# Nanobody design review: a DUF3791 target

The target is a bacterial DUF3791 domain-containing protein. Its binding site is mostly helical and mixes charged, aromatic and aliphatic side chains.

Target sequence: MDEKSQIIYMQTRLTRLAAERWKMSLPQVATLFEEKGVYHYIAKMWDLFHVEGDLAVLDDVKQYLDAKGATCG

Starting nanobody: EVQLVESGGGVVQPGGSLRLSCAASGFSISDYEMYWYRQAAGIERELIASIVGDDIKQYVDSVKGRFTISRDNSENTMYLQMNSLRAEDTGLYYCTADKLTYSRGRTTILEYWGQGTLVTVSS

Here is the predicted structure of the unmutated complex.
């Protein structure tokens, strides 16, 4: 599986994980992630994120969102 | 005109230190996510460090504890403090800035890159 596909799968997994952990619907998370550039951030940070666990990546995404003025559960 | 200009590269012995600067013009860095990349000969560019806001700093394992990213919004300049330099840190160092614009349900990404500054670590 090429790197581009691996990134897309992580983006998908993080969307579902965020919905579960932050008590949001999938469309709500997808809109938030698109609006604040989370999907781009995951791709840009791939060298770091691909060697972390998904929960650690979600924590990093949460910090990113906090810096951009978003509030999530 | 949007521009990023890196400076501060040079030749240094192993164990030495350098401070790189990335001066931005044509935009305010406070609105951007910023990164340092490096490229050694024959290798793809690799992420080294990122800064989001003033406090969210991330580093790849190979530089963690040795490099510190920072920025000064009043000088419109990002920095990379590199300590305990090793031969494998030799390469061309680039800064980059991303601006995201959300409109009509879509995000547009503008990505700017500097020309790079050369760091050579050799005895």
């Amino acid at each position: 599986m090429d790197e581009k596909s691996q990134i897309i799968y992580m983006q998908t997994r993080l969307t579902r994980l965020a919905a579960e952990r932050w008590k949001m619907s999938l469309p709500q998370v997808a809109t938030l992630f698109e609006e604040k550039g989370v999907y781009h951030y995951i791709a840009k940070m791939w060298d770091l994120f691909h060697v972390e666990g998904d929960l650690a990546v979600l924590d990093d995404v949460k910090q990113y969102l906090d810096a951009k003025g978003a509030t999530c559960g | 005109e949007v521009q990023l200009v890196e400076s501060g590269g040079g030749v240094v012995q192993p164990g030495g230190s350098l401070r790189l600067s990335c001066a931005a013009s044509g935009f305010s860095i406070s609105d951007y996510e910023m990164y340092w990349y490096r490229q050694a000969a024959g290798i793809e560019r690799e992420l080294i460090a990122s800064i989001v806001g003033d406090d969210i700093k991330q580093y790849v394992d190979s530089v963690k504890g040795r490099f510190t990213i920072s920025r000064d919004n009043s000088e419109n300049t990002m920095y990379l403090q590199m300590n305990s330099l090793r031969a494998e840190d030799t390469g061309l160092y680039y800064c980059t800035a991303d601006k995201l614009t959300y409109s009509r349900g879509r995000t547009t990404i503008l990505e700017y890159w500097g020309q790079g500054t050369l760091v050579t670590v050799s005895s």

All structures and binding changes here are a computational model's predictions, not experimental observations. Numbering runs sequentially along each chain rather than following an antibody scheme. Each candidate mutates the binder and is compared with its parent, the best design so far.

## 1. p.Leu100Val

Shortening this CDR3 side chain gives a far better predicted binder and is carried forward. Leucine touches target Gly37, in a loop, and His40; valine touches only Gly37. Binder Val52 gains packing against target Tyr41, and binder Thr96 and Asp98 add contacts with target Lys44, although some with target Glu34 disappear. Leucine may be too bulky for CDR3 to settle well.

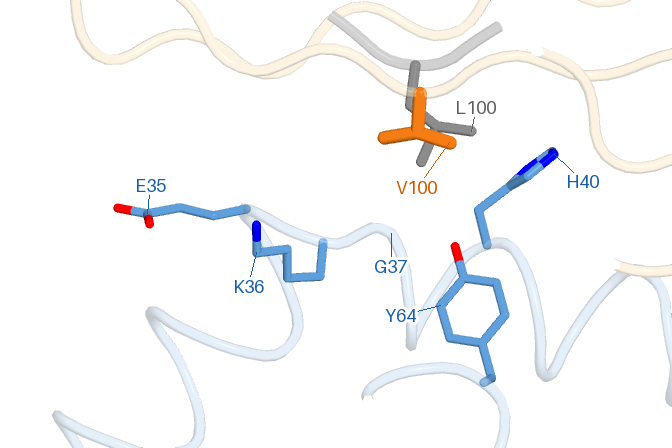
The p.Leu100Val site, with the old side chain gray, the new one orange and target residues, including Gly37 and His40, blue. Here and below, any dashes link polar atoms that lie close in one sampled model; only those that persist from model to model count as bonds in the text.

## 2. p.Glu33Trp and p.Glu111Gln

This pair is computed to be strongly unfavorable and is dropped. In CDR1, Glu33 packs against target Tyr64 and pairs with Lys68; in CDR3, Glu111 pairs with target Lys44. The candidate has no reliable bound model. Losing both negative charges may matter, but this comparison cannot separate the mutations.

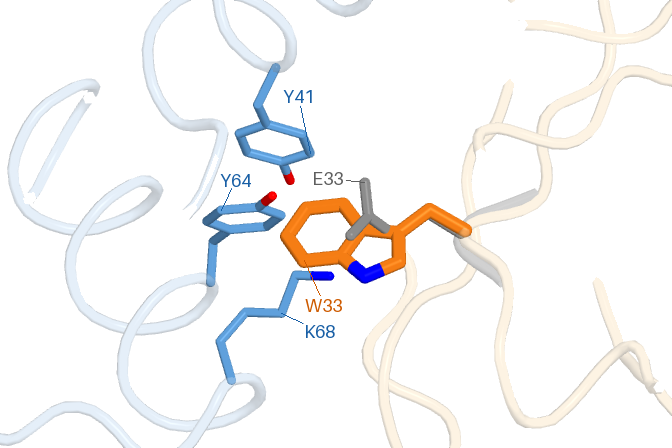
The p.Glu33Trp mutation, laid onto the earlier pose beside target Tyr41, Tyr64 and Lys68.

## 3. p.Tyr102Arg

Arginine at this CDR3 position is expected to reduce affinity greatly, so tyrosine stays. Tyr102 packs against and hydrogen-bonds to target Glu35, whereas the mutant cannot be placed with confidence. A positive charge might seem suited to glutamate, and the contacts leave the result unexplained.

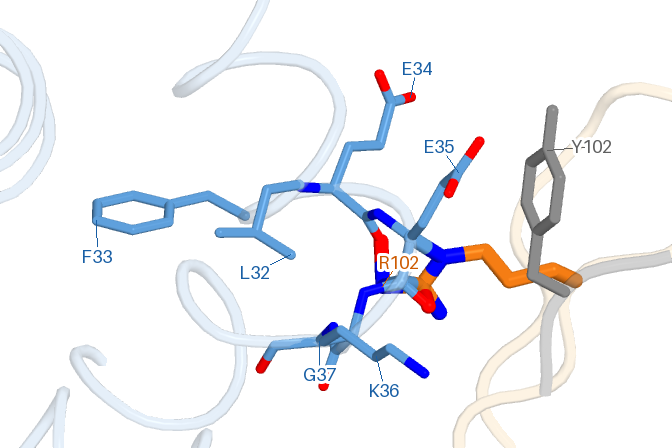
The p.Tyr102Arg site near target Glu34, Glu35 and Lys36.

## 4. p.Glu33Trp

Alone, this mutation makes a far poorer predicted binder and is rejected. The bound arrangement is again uncertain, even with binder Glu111 intact. Tryptophan cannot replace the salt bridge to target Lys68 and may crowd target Tyr64.

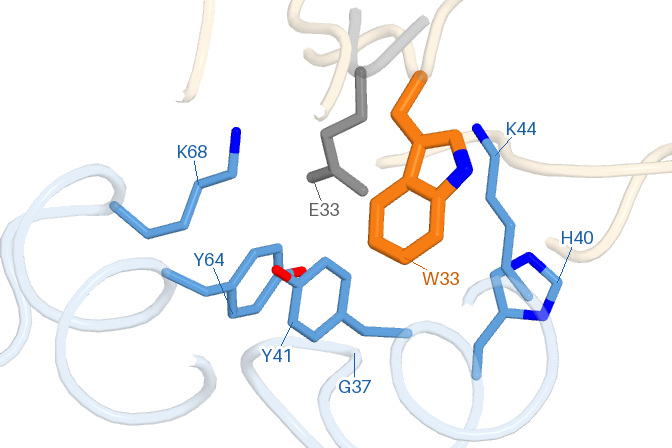
The p.Glu33Trp site with target Lys44, Tyr64 and Lys68.

## 5. p.Tyr102Lys and p.Thr107Tyr

Predicted affinity falls sharply with these CDR3 mutations, and neither is kept. In the parent, Tyr102 engages target Glu35, while Thr107 hydrogen-bonds to the backbone and side chain of target Glu34. No dependable complex emerges for the candidate, and either substitution could be responsible.

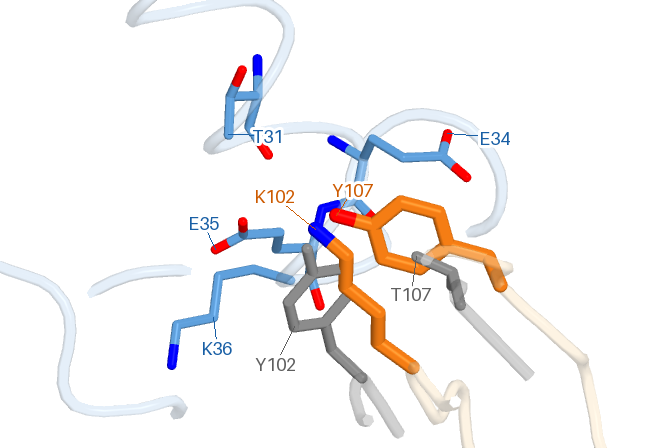
Both p.Tyr102Lys and p.Thr107Tyr, laid onto the earlier pose near target Glu34 and Glu35.

## 6. p.Ile109Leu

This conservative CDR3 exchange is computed to be highly unfavorable, and isoleucine remains. Both residues touch target His40, but the binder loses packing against target Tyr41 and Leu48, plus its Thr96 hydrogen bond to target Lys44. Moving the side-chain branch may alter how the wider interface sits.

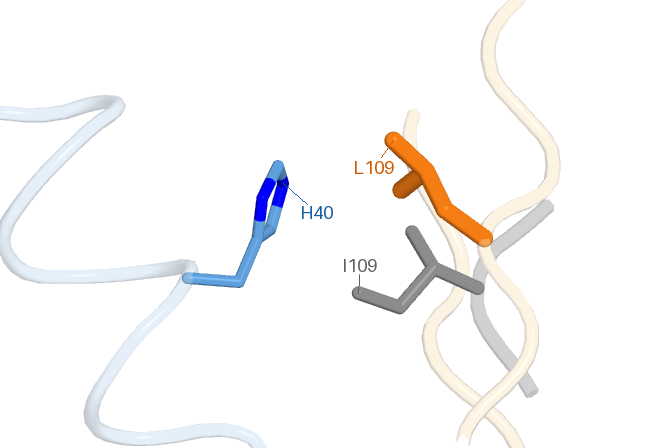
The p.Ile109Leu site beside target His40.

## 7. p.Thr96Phe

Phenylalanine here in CDR3 yields a much poorer predicted binder and is discarded. Packing replaces threonine's hydrogen bond to target Lys44, and the binder shifts. Its framework residue Tyr37 loses contact with that lysine, and its Leu47 loses a backbone hydrogen bond to target Asp47. The ring probably needs too much room.

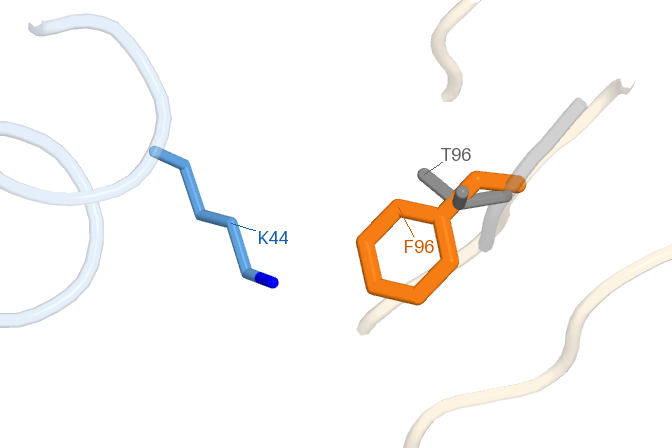
The p.Thr96Phe site beside target Lys44.

## 8. p.Val100Ala

Trimming to alanine is expected to reduce affinity severely, so valine is retained. Steady contact with target Gly37 vanishes and the binder moves, losing packing from its Val52 to target Tyr64 and its Thr107 to target Glu34. With leucine also disfavored, an intermediate size appears to fit best.

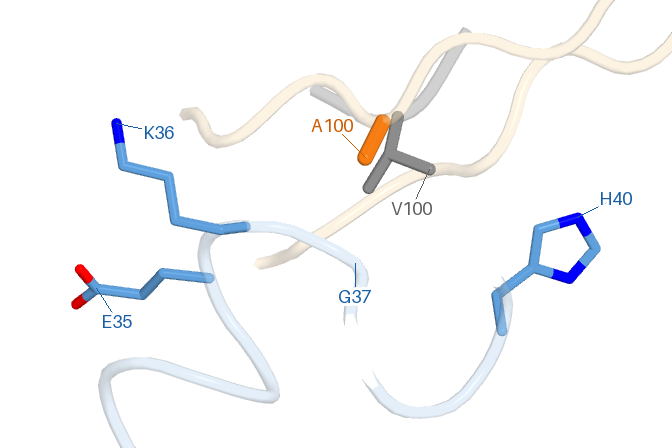
The p.Val100Ala site with target Gly37 and His40.

## 9. p.Arg106Glu

This CDR3 charge reversal leaves predicted binding essentially unchanged and is not adopted. Neither side chain holds a stable contact with the target, which plausibly explains the tolerance. A new hydrogen bond from binder Gln58 to target Tyr41 brings no evident benefit.

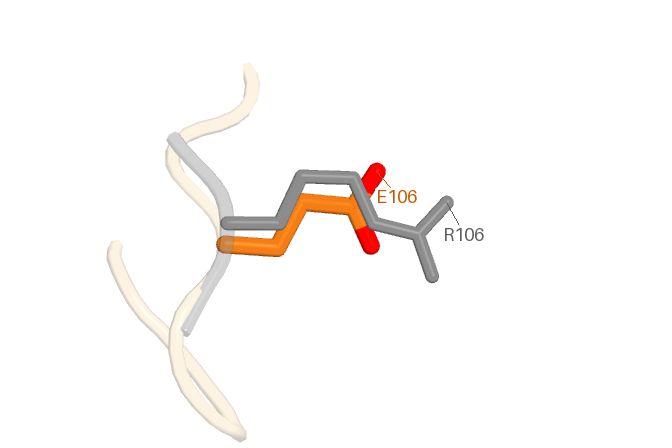
The p.Arg106Glu site, with no target residue near enough to draw.

## 10. p.Gln58Lys

Lysine at this CDR2 position is expected to enhance affinity and joins the best design so far. It preserves glutamine's packing against target Met45 and Leu48, replaces the hydrogen bond to target Asp60 with a salt bridge, and hydrogen-bonds to target Gln63. Charge pairing likely outweighs the lost contact between binder Val52 and target Tyr41.

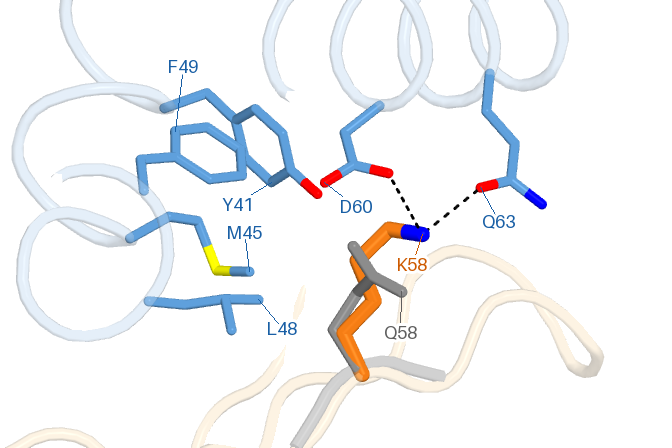
The p.Gln58Lys site among target Met45, Leu48, Asp60 and Gln63.

## 11. p.Tyr35Gln and p.Ile56Leu

Together these make a better predicted binder, and both are carried forward. In CDR1, Gln35 keeps tyrosine's contact with target Lys44 but loses Met45. In CDR2, Leu56 reaches target Tyr64 as well as Gln63, which isoleucine already touches. Binder Glu33 gains a salt bridge to target Lys44 and a hydrogen bond to Tyr64, while binder Lys58 sheds some packing. This comparison alone credits neither mutation.

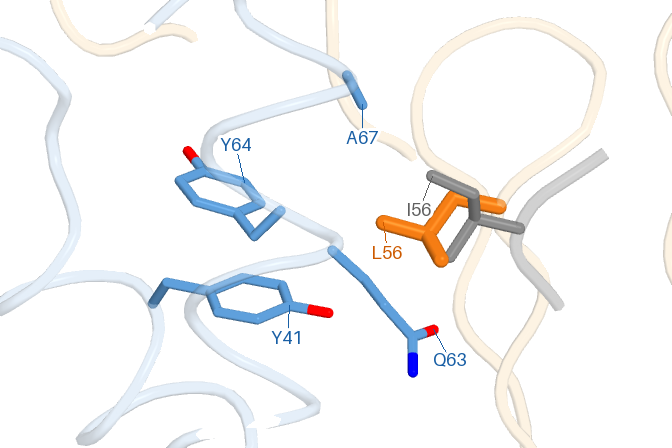
The p.Ile56Leu site beside target Gln63 and Tyr64.

## 12. p.Ser50Tyr

Enlarging this CDR2 residue is computed to be unfavorable, and serine stays. Serine touches target Met45, and tyrosine adds Tyr41 and Lys44. Despite further gains elsewhere, binder Glu33 loses its salt bridge to target Lys44, and binder Leu47 its backbone hydrogen bond to target Asp47. The bulk may displace more valuable polar interactions.

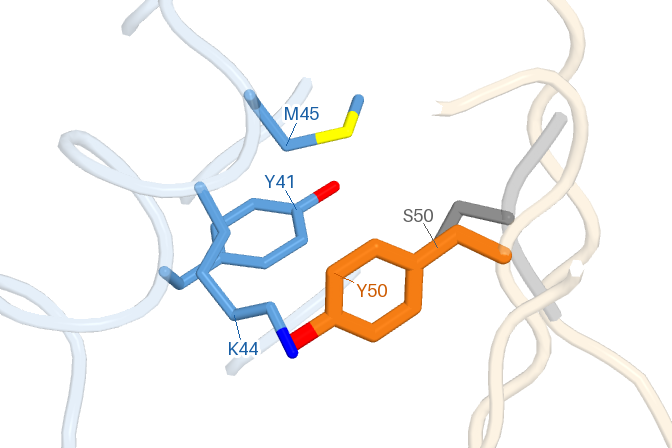
The p.Ser50Tyr site with target Tyr41, Lys44 and Met45.

## 13. p.Tyr102Asn

The asparagine candidate is a comparable predicted binder and is not carried forward. Like tyrosine, it rests against target Glu35, suggesting that this contact needs no aromatic ring.

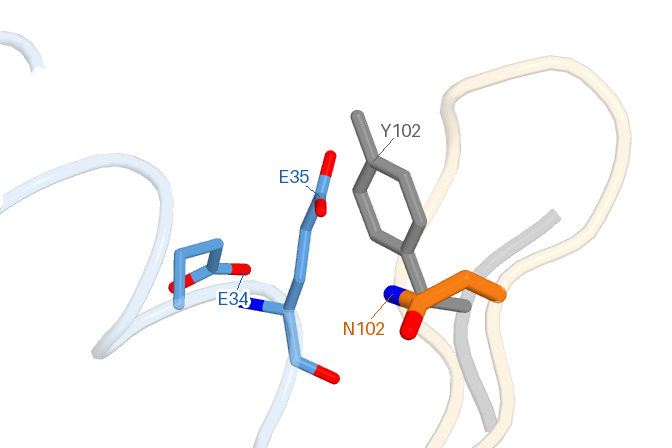
The p.Tyr102Asn site near target Glu34 and Glu35.

## 14. p.Gln35Tyr

Restoring tyrosine is computed to be about neutral, so glutamine remains. Tyrosine regains target Met45, and binder Tyr37 and Thr96 engage target Lys44, but binder Glu33 loses its salt bridge to that lysine. The tie points to p.Ile56Leu as the likely source of candidate 11's gain.

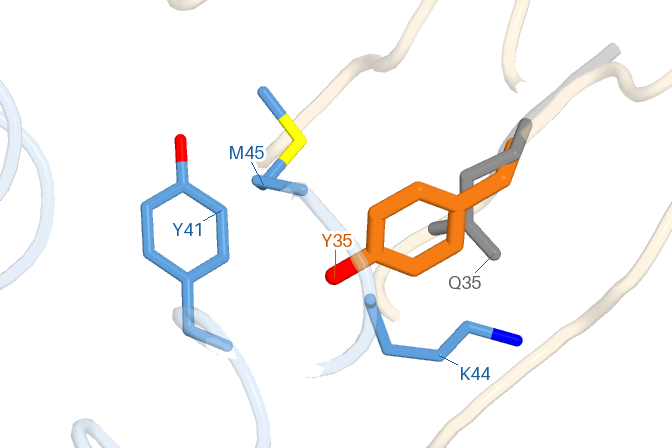
The p.Gln35Tyr site with target Tyr41, Lys44 and Met45.

## 15. p.Tyr102Trp

Expected affinity holds roughly level with tryptophan, and tyrosine is kept. The larger ring touches target Glu34 in addition to Glu35, but the extra surface seems to add little.

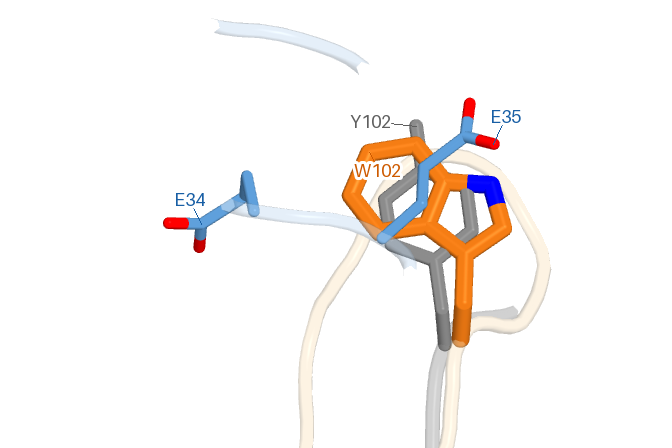
The p.Tyr102Trp site beside target Glu34 and Glu35.

## 16. p.Leu56Val

Valine makes little difference to predicted binding, and leucine stays. Contact with target Gln63 persists and that with Tyr64 disappears, while binder Lys58 gains packing against target Asp60. Reaching Tyr64 therefore seems insufficient to explain leucine's advantage over isoleucine.

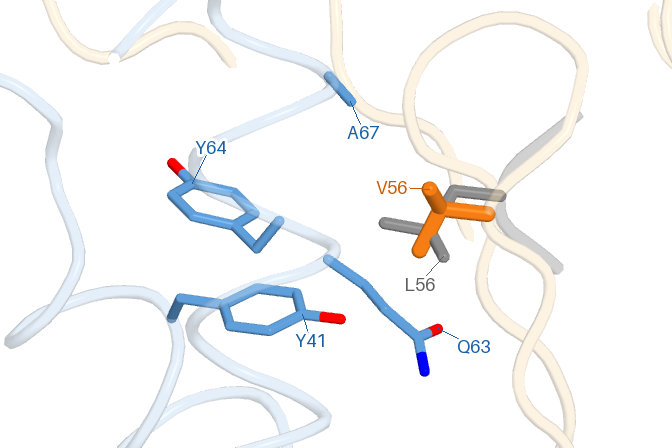
The p.Leu56Val site near target Gln63 and Tyr64.

## 17. p.Glu33Met and p.Leu56Tyr

This combination is a poorer predicted binder and is set aside. Met33 lies against target Tyr41 and Lys44, without glutamate's salt bridges to Lys44 and Lys68 or its contacts with Tyr64. Binder Tyr56 keeps leucine's packing and adds hydrogen bonds to target Asp60, but binder Lys58 loses its bond to target Gln63. The missing charge is a plausible cause, though neither mutation is isolated.

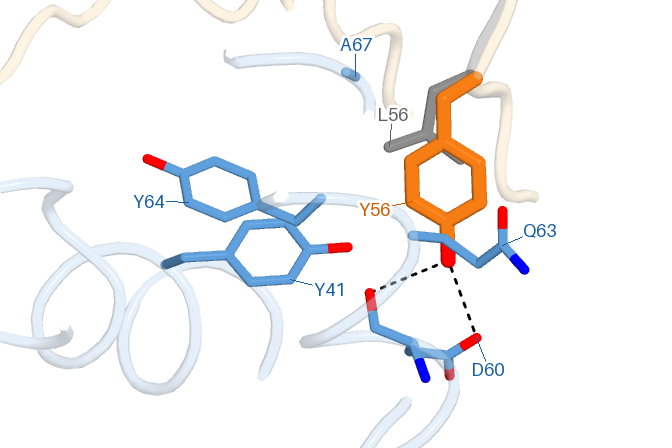
The p.Leu56Tyr site with target Asp60, Gln63 and Tyr64.

## The best design overall

Candidate 11 ranks highest and is a far better predicted binder than the start. It carries p.Tyr35Gln, p.Ile56Leu, p.Gln58Lys and p.Leu100Val.

Final sequence: EVQLVESGGGVVQPGGSLRLSCAASGFSISDYEMQWYRQAAGIERELIASIVGDDLKKYVDSVKGRFTISRDNSENTMYLQMNSLRAEDTGLYYCTADKVTYSRGRTTILEYWGQGTLVTVSS

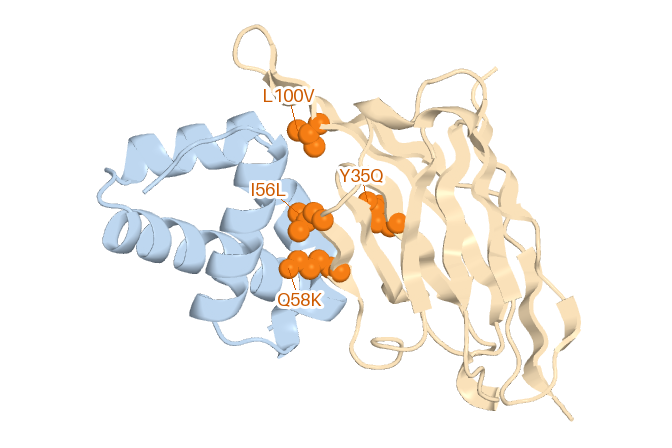
The final complex, with the target pale blue, the binder pale orange and side chains that differ from the start as orange spheres.

## What this target wants from a binder

The predictions favor complementary charges: binder Glu33 facing target Lys44 and Lys68, binder Asp98 facing target Lys44 and His40, and binder Lys58 facing target Asp60. They also favor closely fitted aliphatic side chains in CDR3, with Val100 against target Gly37 and Ile109 against target His40. The binder's Leu47, Val52 and Thr107 complete the modelled interface at target Met45, Tyr64 and Glu34, respectively.

Other binder positions allow choice: glutamine or tyrosine at 35, leucine or valine at 56, and tyrosine, asparagine or tryptophan at 102. Position 106 accepts either charge.

The predictions argue against tryptophan at 33, aromatic bulk in place of the small Ser50 and Thr96, leucine or alanine at 100, leucine at 109, and arginine, possibly also lysine, at 102. They favor preserving the polar network around target Lys44 and Asp47 over simply adding contact surface.